Scientist: The target is a Holliday junction resolvase RusA-like endonuclease: MAAQDRDGWIGTGKVRAREGDGAVEIMIDGLTTQAKYYKPLVYEFMRKEWTSRPSWGDFVVEIRMEHVGDPPWIDLDNLAKALLDAIKGYLFHDDSQVARLLVERGEGERERITIRVFPRT

The starting design is a 94-residue minibinder: QKKLLKKLIKEFREGALSLSKEEFVKTYLAYKRSVKEAKKEYKKSKGDKLIHKLALDQLNNFKLYLMLFKIFLKNYPDYKKLAKKLEKEQKKQQ

Modelled complex:
């Protein structure tokens, strides 16, 4: 599997992840116009690189889409569904464990999606 | 490989007992649905080699966890009773 880089990131491609301070952060470099492409992209990363077992208990999931200029034509709920479908069975067992879901877009300096997952405790 | 499976069953049991019965059983039922959905996606995706392979991997992952749920339920009759009750209630709502 791919080794961690100097900043603790797992993965070397479009999708990378790191753990810290009780949270998992997944970063997807770049944006697409269709939510359905995120599920296979993220799932392939999870299958190949993610070695931890799914966790029990309730979680908070925060999804932020950063865009440069005009945002892509994508419904945020479709984005969230694709991403949650890709990480269930890896980070947690099922979407019913998500006690709080935040999905937002905002202007930034680079195009990316960040997913943060942490226990609600 | 038998050692690894026994360790996984033990870790699963410890995690399961740290949850409420209702949360555990709802997750079990969710895994049953996830296996059913993954099987459909596997069959539907025969025309796309990459998606078909990913769907099979996802199906096998869900099947592993479903097996662990079933092993737990065999040894905890009160959980099994609740699973039957909640599954019956879900089918009435469909």
């Amino acid at each position: 599997m791919a080794a961690q880089d100097r900043d603790g990131w797992i993965g070397t491609g479009k999708v990378r992840a790191r753990e810290g301070d009780g949270a998992v952060e997944i970063m997807i470099d770049g944006l697409t116009t269709q939510a359905k492409y995120y599920k296979p992209l993220v799932y392939e990363f999870m299958r190949k690189e993610w070695t931890s077992r799914p966790s029990w208990g309730d979680f908070v999931v925060e999804i932020r889409m950063e865009h440069v200029g005009d945002p892509p034509w994508i419904d945020l709920d479709n984005l969230a569904k694709a991403l949650l479908d890709a990480i269930k069975g890896y980070l947690f067992h099922d979407d019913s464990q998500v006690a709080r879901l935040l999905v937002e877009r905002g202007e930034g300096e680079r195009e990316r999606i960040t997913i943060r997952v942490f226990p609600r405790t | 490989q038998k050692k690894l499976l026994k360790k996984l069953i033990k870790e699963f049991r410890e995690g399961a007992l740290s949850l409420s019965k209702e949360e555990f059983v709802k997750t079990y039922l969710a895994y049953k649905r996830s296996v059913k959905e993954a099987k459909k996606e596997y069959k539907k995706s025969k025309g796309d080699k990459l998606i078909h392979k990913l769907a099979l991997d996802q199906l096998n992952n869900f099947k592993l966890y479903l097996m662990l749920f079933k092993i737990f339920l065999k040894n905890y009759p009160d959980y099994k009773k609740l699973a039957k009750k909640l599954e019956k209630e879900q089918k009435k709502q469909q």

How does it sit?

Colleague: Every structure and outcome here is computed, and none is measured in an assay. The binder's first helix meets target Arg53, its second lies against target His93 and Asp94, and its third runs across target Pro40, Tyr43, Glu44 and Arg47. Side chains from all three gather around Trp56 in a target loop.

Scientist: Relative to that design, our first incumbent, would the binder mutation p.Phe62Ile be expected to raise or lower binding?

Colleague: Neither, most likely, so Phe62 stays. Isoleucine loses the ring's contact with target Lys88, and binder Asn61 loses its hydrogen bond to the target backbone, apparently at little cost.

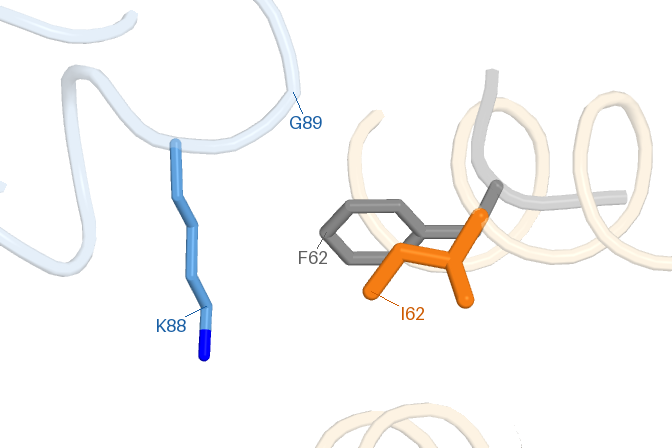
Mutation p.Phe62Ile with target Lys88 and Gly89, showing the old side chain in gray, the new in orange and target residues in blue. Throughout, dashed lines are the polar contacts of just the one model drawn; the description keeps to bonds found in a majority of the models.

Scientist: What verdict would you give p.Leu54Thr?

Colleague: Very favourable; predicted binding rises sharply, making this the incumbent. On the third helix, leucine touches target Pro40, Tyr43 and Glu44, while threonine trades Glu44 for Lys39. Binder Asp48 gains a hydrogen bond to target Tyr37, and binder Leu50 reaches target Pro40. The smaller side chain may let the helices settle together.

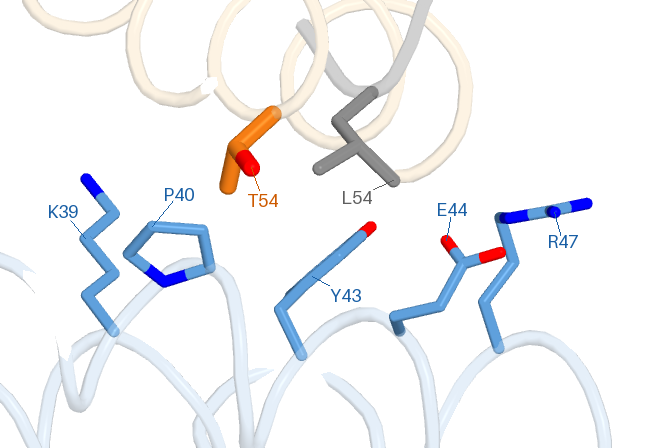
Mutation p.Leu54Thr with target Lys39, Pro40, Tyr43 and Glu44.

Scientist: Is the p.Asn61Ser variant predicted to bind more strongly?

Colleague: No, it appears comparable, and the incumbent stands. Asparagine hydrogen-bonds to the backbone of target Gly89 and rests against Tyr90, whereas serine only grazes target Tyr43. Those contacts seem dispensable.

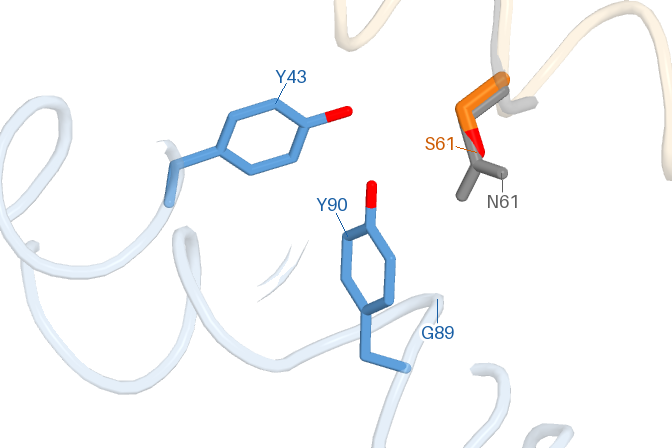
Mutation p.Asn61Ser with target Tyr43, Gly89 and Tyr90.

Scientist: Is predicted binding lower or higher after p.Gly15Asp?

Colleague: Higher, and the mutation is carried forward. Glycine in the first helix hardly reaches target Trp56, while aspartate forms a salt bridge with target Arg53. That charge pairing plausibly outweighs the packing lost by binder Leu8, Phe12 and Phe24.

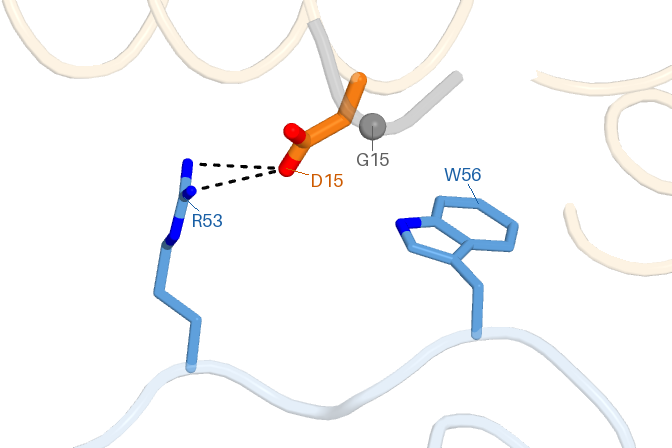
Mutation p.Gly15Asp with target Arg53 and Trp56.

Scientist: Does p.Thr54Trp help or hurt?

Colleague: It hurts predicted binding, so threonine stays. Tryptophan touches the same target residues, Lys39, Pro40 and Tyr43, but binder Gln58 loses its hydrogen bond to that lysine. With leucine also inferior, this site seems to suit a small side chain.

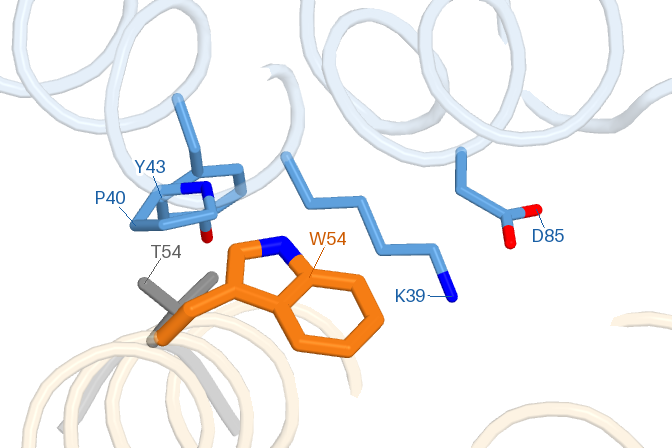
Mutation p.Thr54Trp with target Lys39, Pro40 and Tyr43.

Scientist: What's the verdict on p.Phe12Gln?

Colleague: Unfavourable, with weaker binding expected. Phenylalanine only brushes target Arg53, and glutamine makes no lasting contact. A salt bridge to that arginine shifts from binder Glu11 to Glu14, and binder Glu23 loses its hydrogen bond to target Gly57. The ring may help position the first helix.

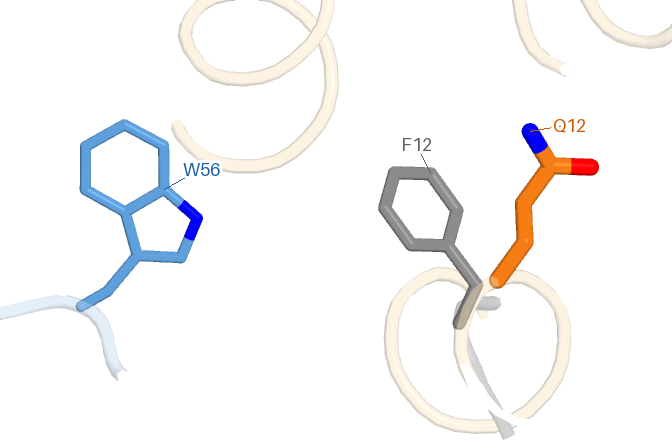
Mutation p.Phe12Gln with target Trp56.

Scientist: Would p.Ala30Glu be expected to raise or lower binding relative to the incumbent?

Colleague: Lower it, most likely. Alanine on the second helix sits against target Asp94. Glutamate keeps that contact but brings two negative charges together, which probably explains the loss.

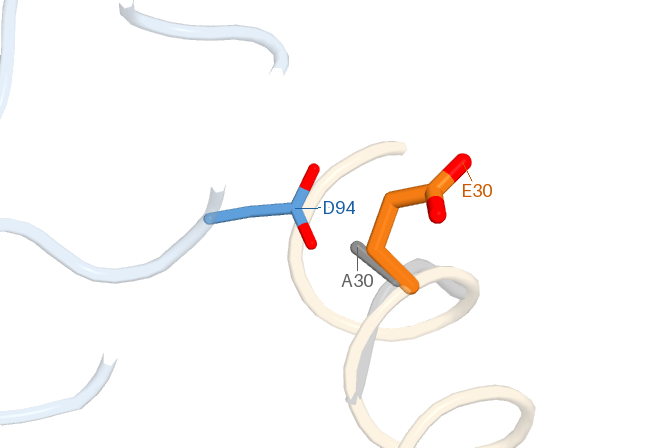
Mutation p.Ala30Glu with target Asp94.

Scientist: What verdict would you give p.Asp57Val?

Colleague: Unfavourable; computed binding goes down. Valine still touches target Tyr43 and Arg47, but gives up a backbone hydrogen bond with the former and a salt bridge with the latter. Binder Lys53 also loses its bridge to target Glu44. Valine's branching suits helices poorly, so this round alone cannot separate shape from charge.

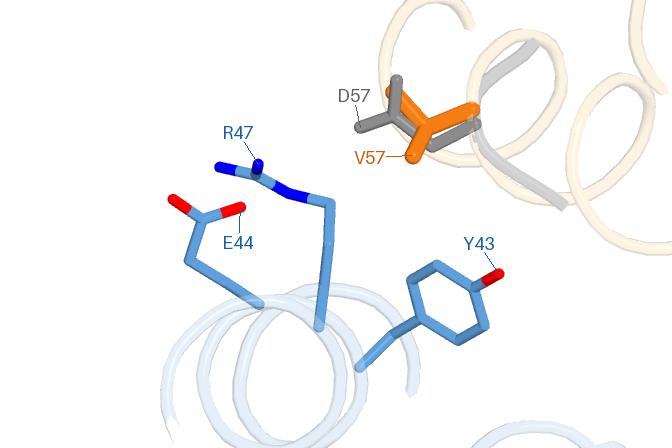
Mutation p.Asp57Val with target Tyr43, Glu44 and Arg47.

Scientist: Is the p.Glu11Met variant predicted to bind more strongly?

Colleague: No, it looks comparable, and glutamate stays. A salt bridge with target Arg53 gives way to packing against it, perhaps an even trade because arginine offers a hydrocarbon stretch as well as a charge.

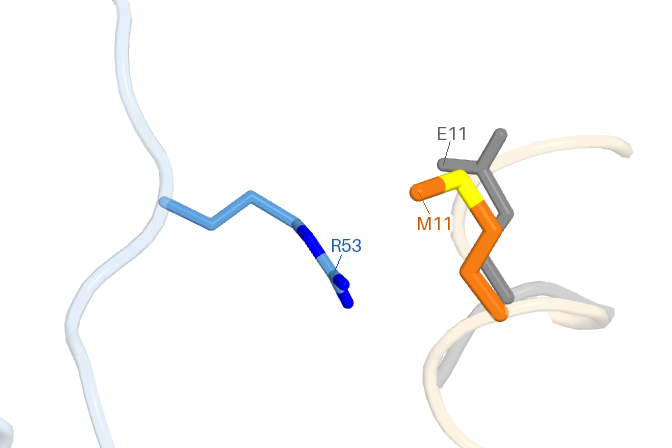
Mutation p.Glu11Met with target Arg53.

Scientist: Is modelled binding lower or higher after p.Thr27Val?

Colleague: Essentially the same, so the incumbent holds. These similarly shaped residues both fit against target Trp56 and His93, suggesting that shape matters more than the hydroxyl. Binder Phe24 regains contact with that tryptophan without evident benefit.

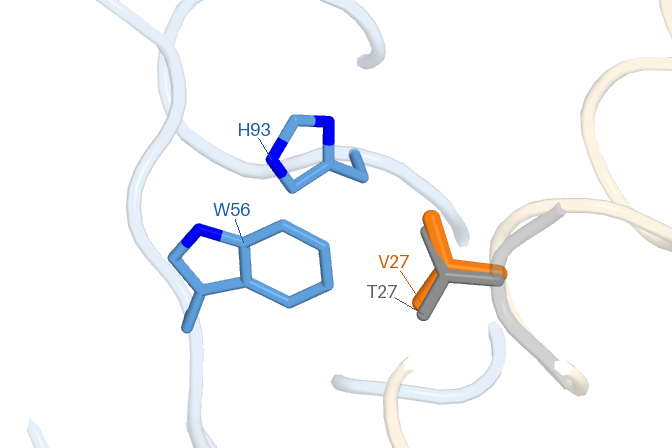
Mutation p.Thr27Val with target Trp56 and His93.

Scientist: Does p.Leu19Val help or hurt?

Colleague: It helps predicted binding and joins the incumbent. Either residue in this binder loop leans on target Trp56, but with valine, binder Asp15 also touches the tryptophan and hydrogen-bonds to it. The shorter side chain may make room for that approach.

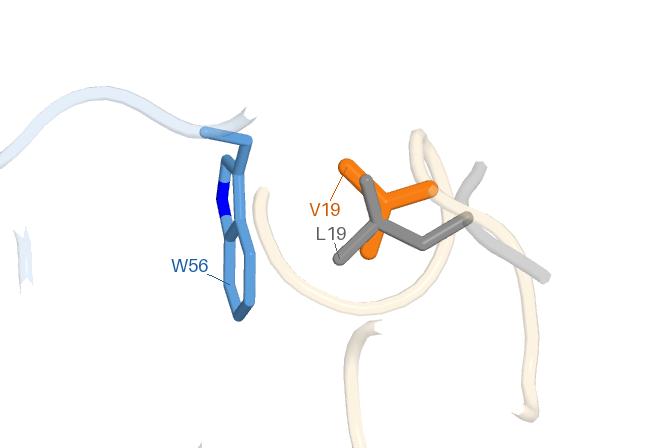
Mutation p.Leu19Val with target Trp56.

Scientist: What's the verdict on p.Glu11Ile?

Colleague: Neutral. Predicted binding is unchanged, and the mutation is left behind. Like methionine, isoleucine replaces the salt bridge to target Arg53 with packing, so charge seems optional here.

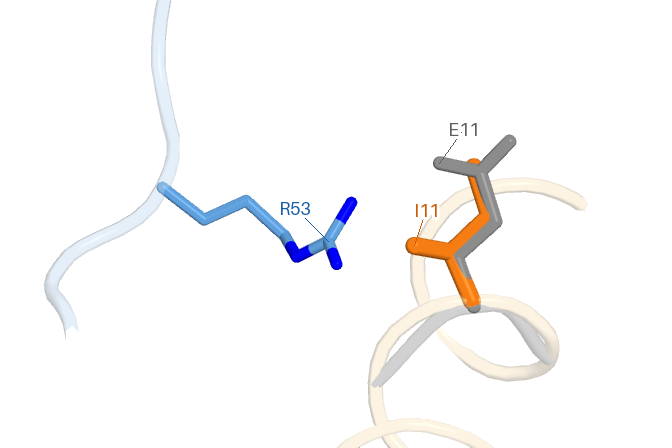
Mutation p.Glu11Ile with target Arg53.

Scientist: Would you expect p.Asp57Glu to raise or lower binding?

Colleague: Neither, most likely, so aspartate stays. The longer acid keeps the salt bridge to target Arg47 and the backbone hydrogen bond with Tyr43, and remains near the target's negative Glu44. Binder Lys53 loses its bridge to Glu44 without apparent penalty.

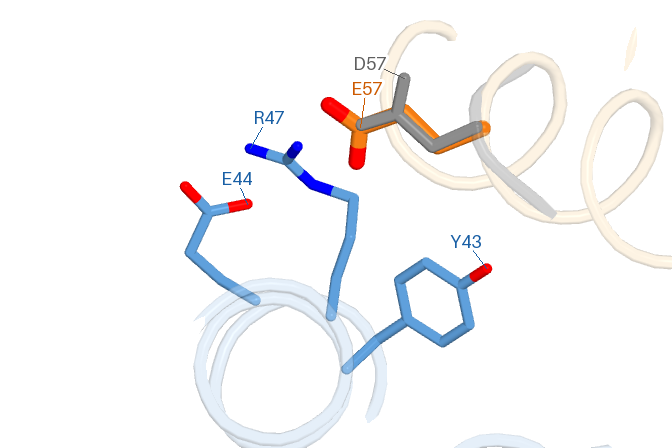
Mutation p.Asp57Glu with target Tyr43, Glu44 and Arg47.

Scientist: What verdict would you give p.Phe24Glu?

Colleague: Very unfavourable; predicted binding falls steeply. Phenylalanine on the second helix only skims target Trp56, and glutamate finds no stable partner on the target. Yet the tryptophan loses binder Asp15 and Val19 and meets binder Lys26 and Ala30 instead. I infer that a charge disrupts the hydrophobic packing that shapes this part of the binder.

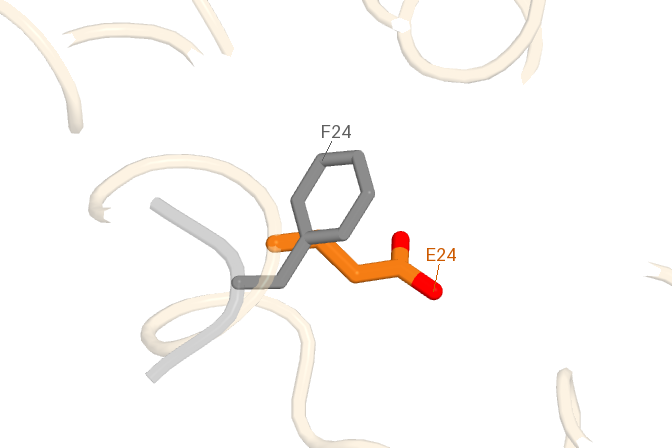
Mutation p.Phe24Glu, with the old binder laid onto the new pose and no target residue near enough to draw.

Scientist: Is the p.Asp57Tyr variant predicted to bind more strongly?

Colleague: No, it appears comparable, and the incumbent remains. Tyrosine lies against target Arg47 with neither the salt bridge nor the backbone hydrogen bond. Losing those therefore cannot by itself explain valine's result; its branching may be the problem, or tyrosine's broad ring may compensate.

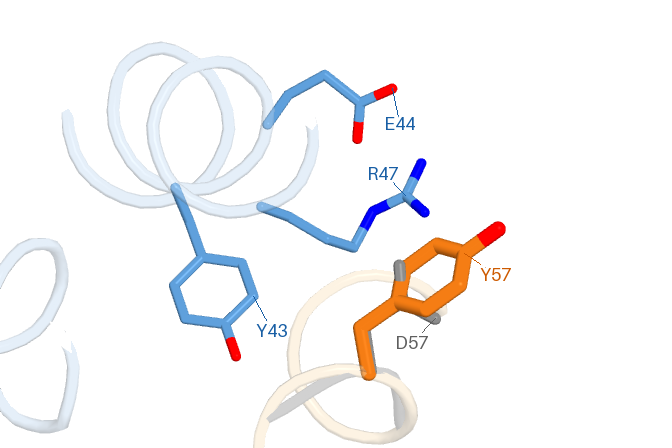
Mutation p.Asp57Tyr with target Tyr43, Glu44 and Arg47.

Scientist: Is computed binding lower or higher after p.Ser34Arg?

Colleague: Lower. Serine on the second helix makes only glancing contact with target Lys88 and Asp94. Arginine forms a salt bridge with the aspartate but presses against the positive lysine, and repulsion or crowding may outweigh the gain.

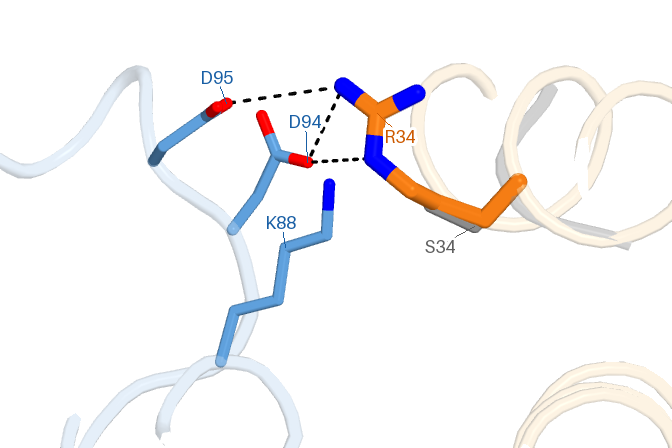
Mutation p.Ser34Arg with target Lys88, Asp94 and Asp95.

Scientist: Does p.Tyr31Thr help or hurt?

Colleague: It is predicted to hurt. Tyrosine on the second helix rests against target His93 and hydrogen-bonds to it, while threonine seems too short for either. Binder Asp15 also loses its hold on target Trp56, although binder Phe12 and Phe24 gain contact there.

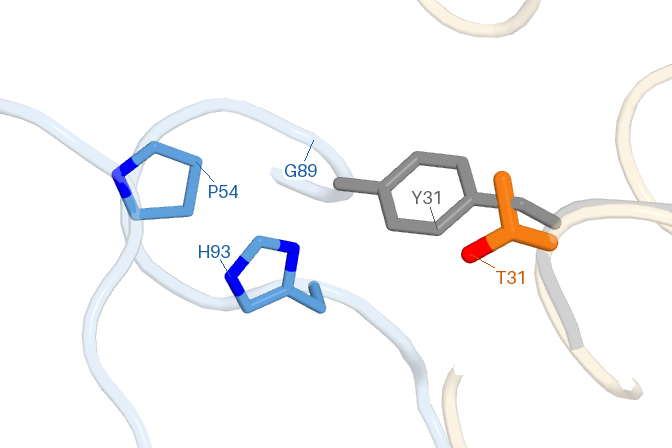
Mutation p.Tyr31Thr with target Pro54, Gly89 and His93.

Scientist: What's the verdict on p.Ala30Asn?

Colleague: Neutral, with expected binding unchanged, so alanine stays. Asparagine keeps the contact with target Asp94 and adds a hydrogen bond to target Ser96, while binder Arg33 pairs with that aspartate. Tolerance of an uncharged amide supports charge as glutamate's problem here.

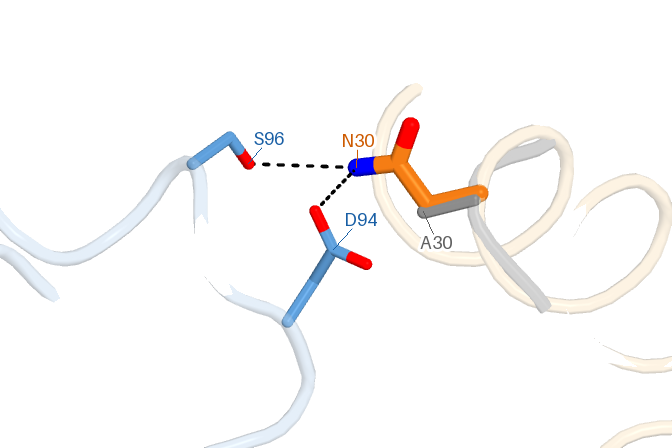
Mutation p.Ala30Asn with target Asp94 and Ser96.

Scientist: Would p.Glu23Thr be expected to raise or lower binding?

Colleague: Neither, most likely, and it is not kept. Threonine preserves contact with target Trp56 but drops the hydrogen bond to the backbone of target Gly57. A new salt bridge between binder Glu37 and target Lys88 may offset that.

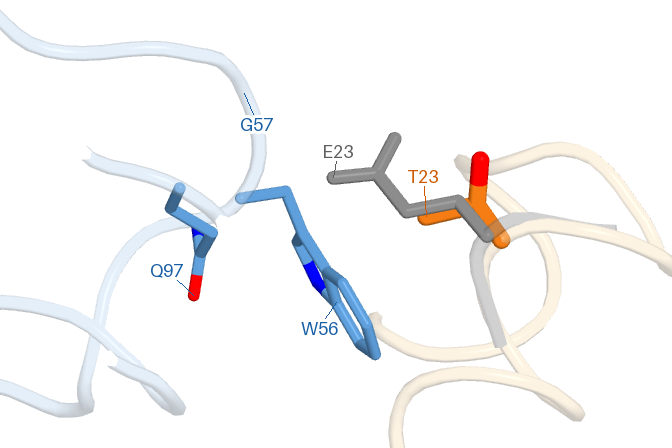
Mutation p.Glu23Thr with target Trp56, Gly57 and Gln97.

Scientist: Which design ranks best overall?

Colleague: The one carrying p.Gly15Asp + p.Leu19Val + p.Leu54Thr, predicted to bind far better than the start, with a confidently modelled interface: QKKLLKKLIKEFREDALSVSKEEFVKTYLAYKRSVKEAKKEYKKSKGDKLIHKTALDQLNNFKLYLMLFKIFLKNYPDYKKLAKKLEKEQKKQQ

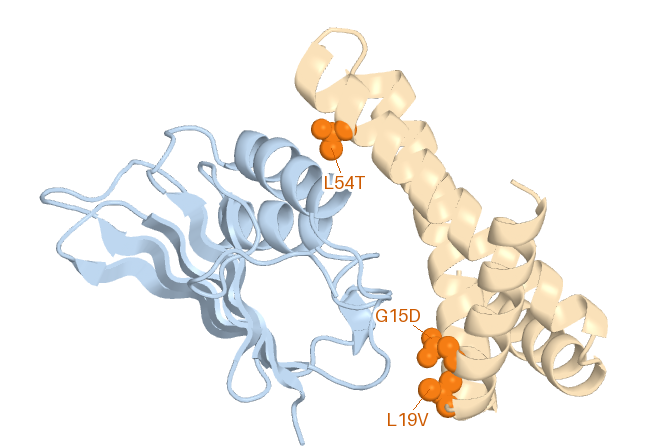
The final complex, with the target in pale blue, the binder in pale orange and side chains that differ from the start as orange spheres.

Scientist: What does this target want from a binder?

Colleague: The predictions favour a small residue, threonine, at binder position 54, against target Lys39, Pro40 and Tyr43. Around target Trp56, they favour a hydrogen-bonding aspartate at binder position 15 and a compact valine at 19. They also favour keeping binder Tyr31 against target His93, along with binder Phe12 and especially Phe24, whose rings probably support the interface from behind.

There is more freedom elsewhere on the binder. Position 11 accepts glutamate, methionine or isoleucine beside target Arg53, position 27 takes threonine or valine, and position 57 accepts either acid or tyrosine beside target Arg47. The predictions argue against bulk at 54, valine at 57, glutamate at 24 or 30, and arginine at 34, where a new salt bridge comes with a like-charged neighbour.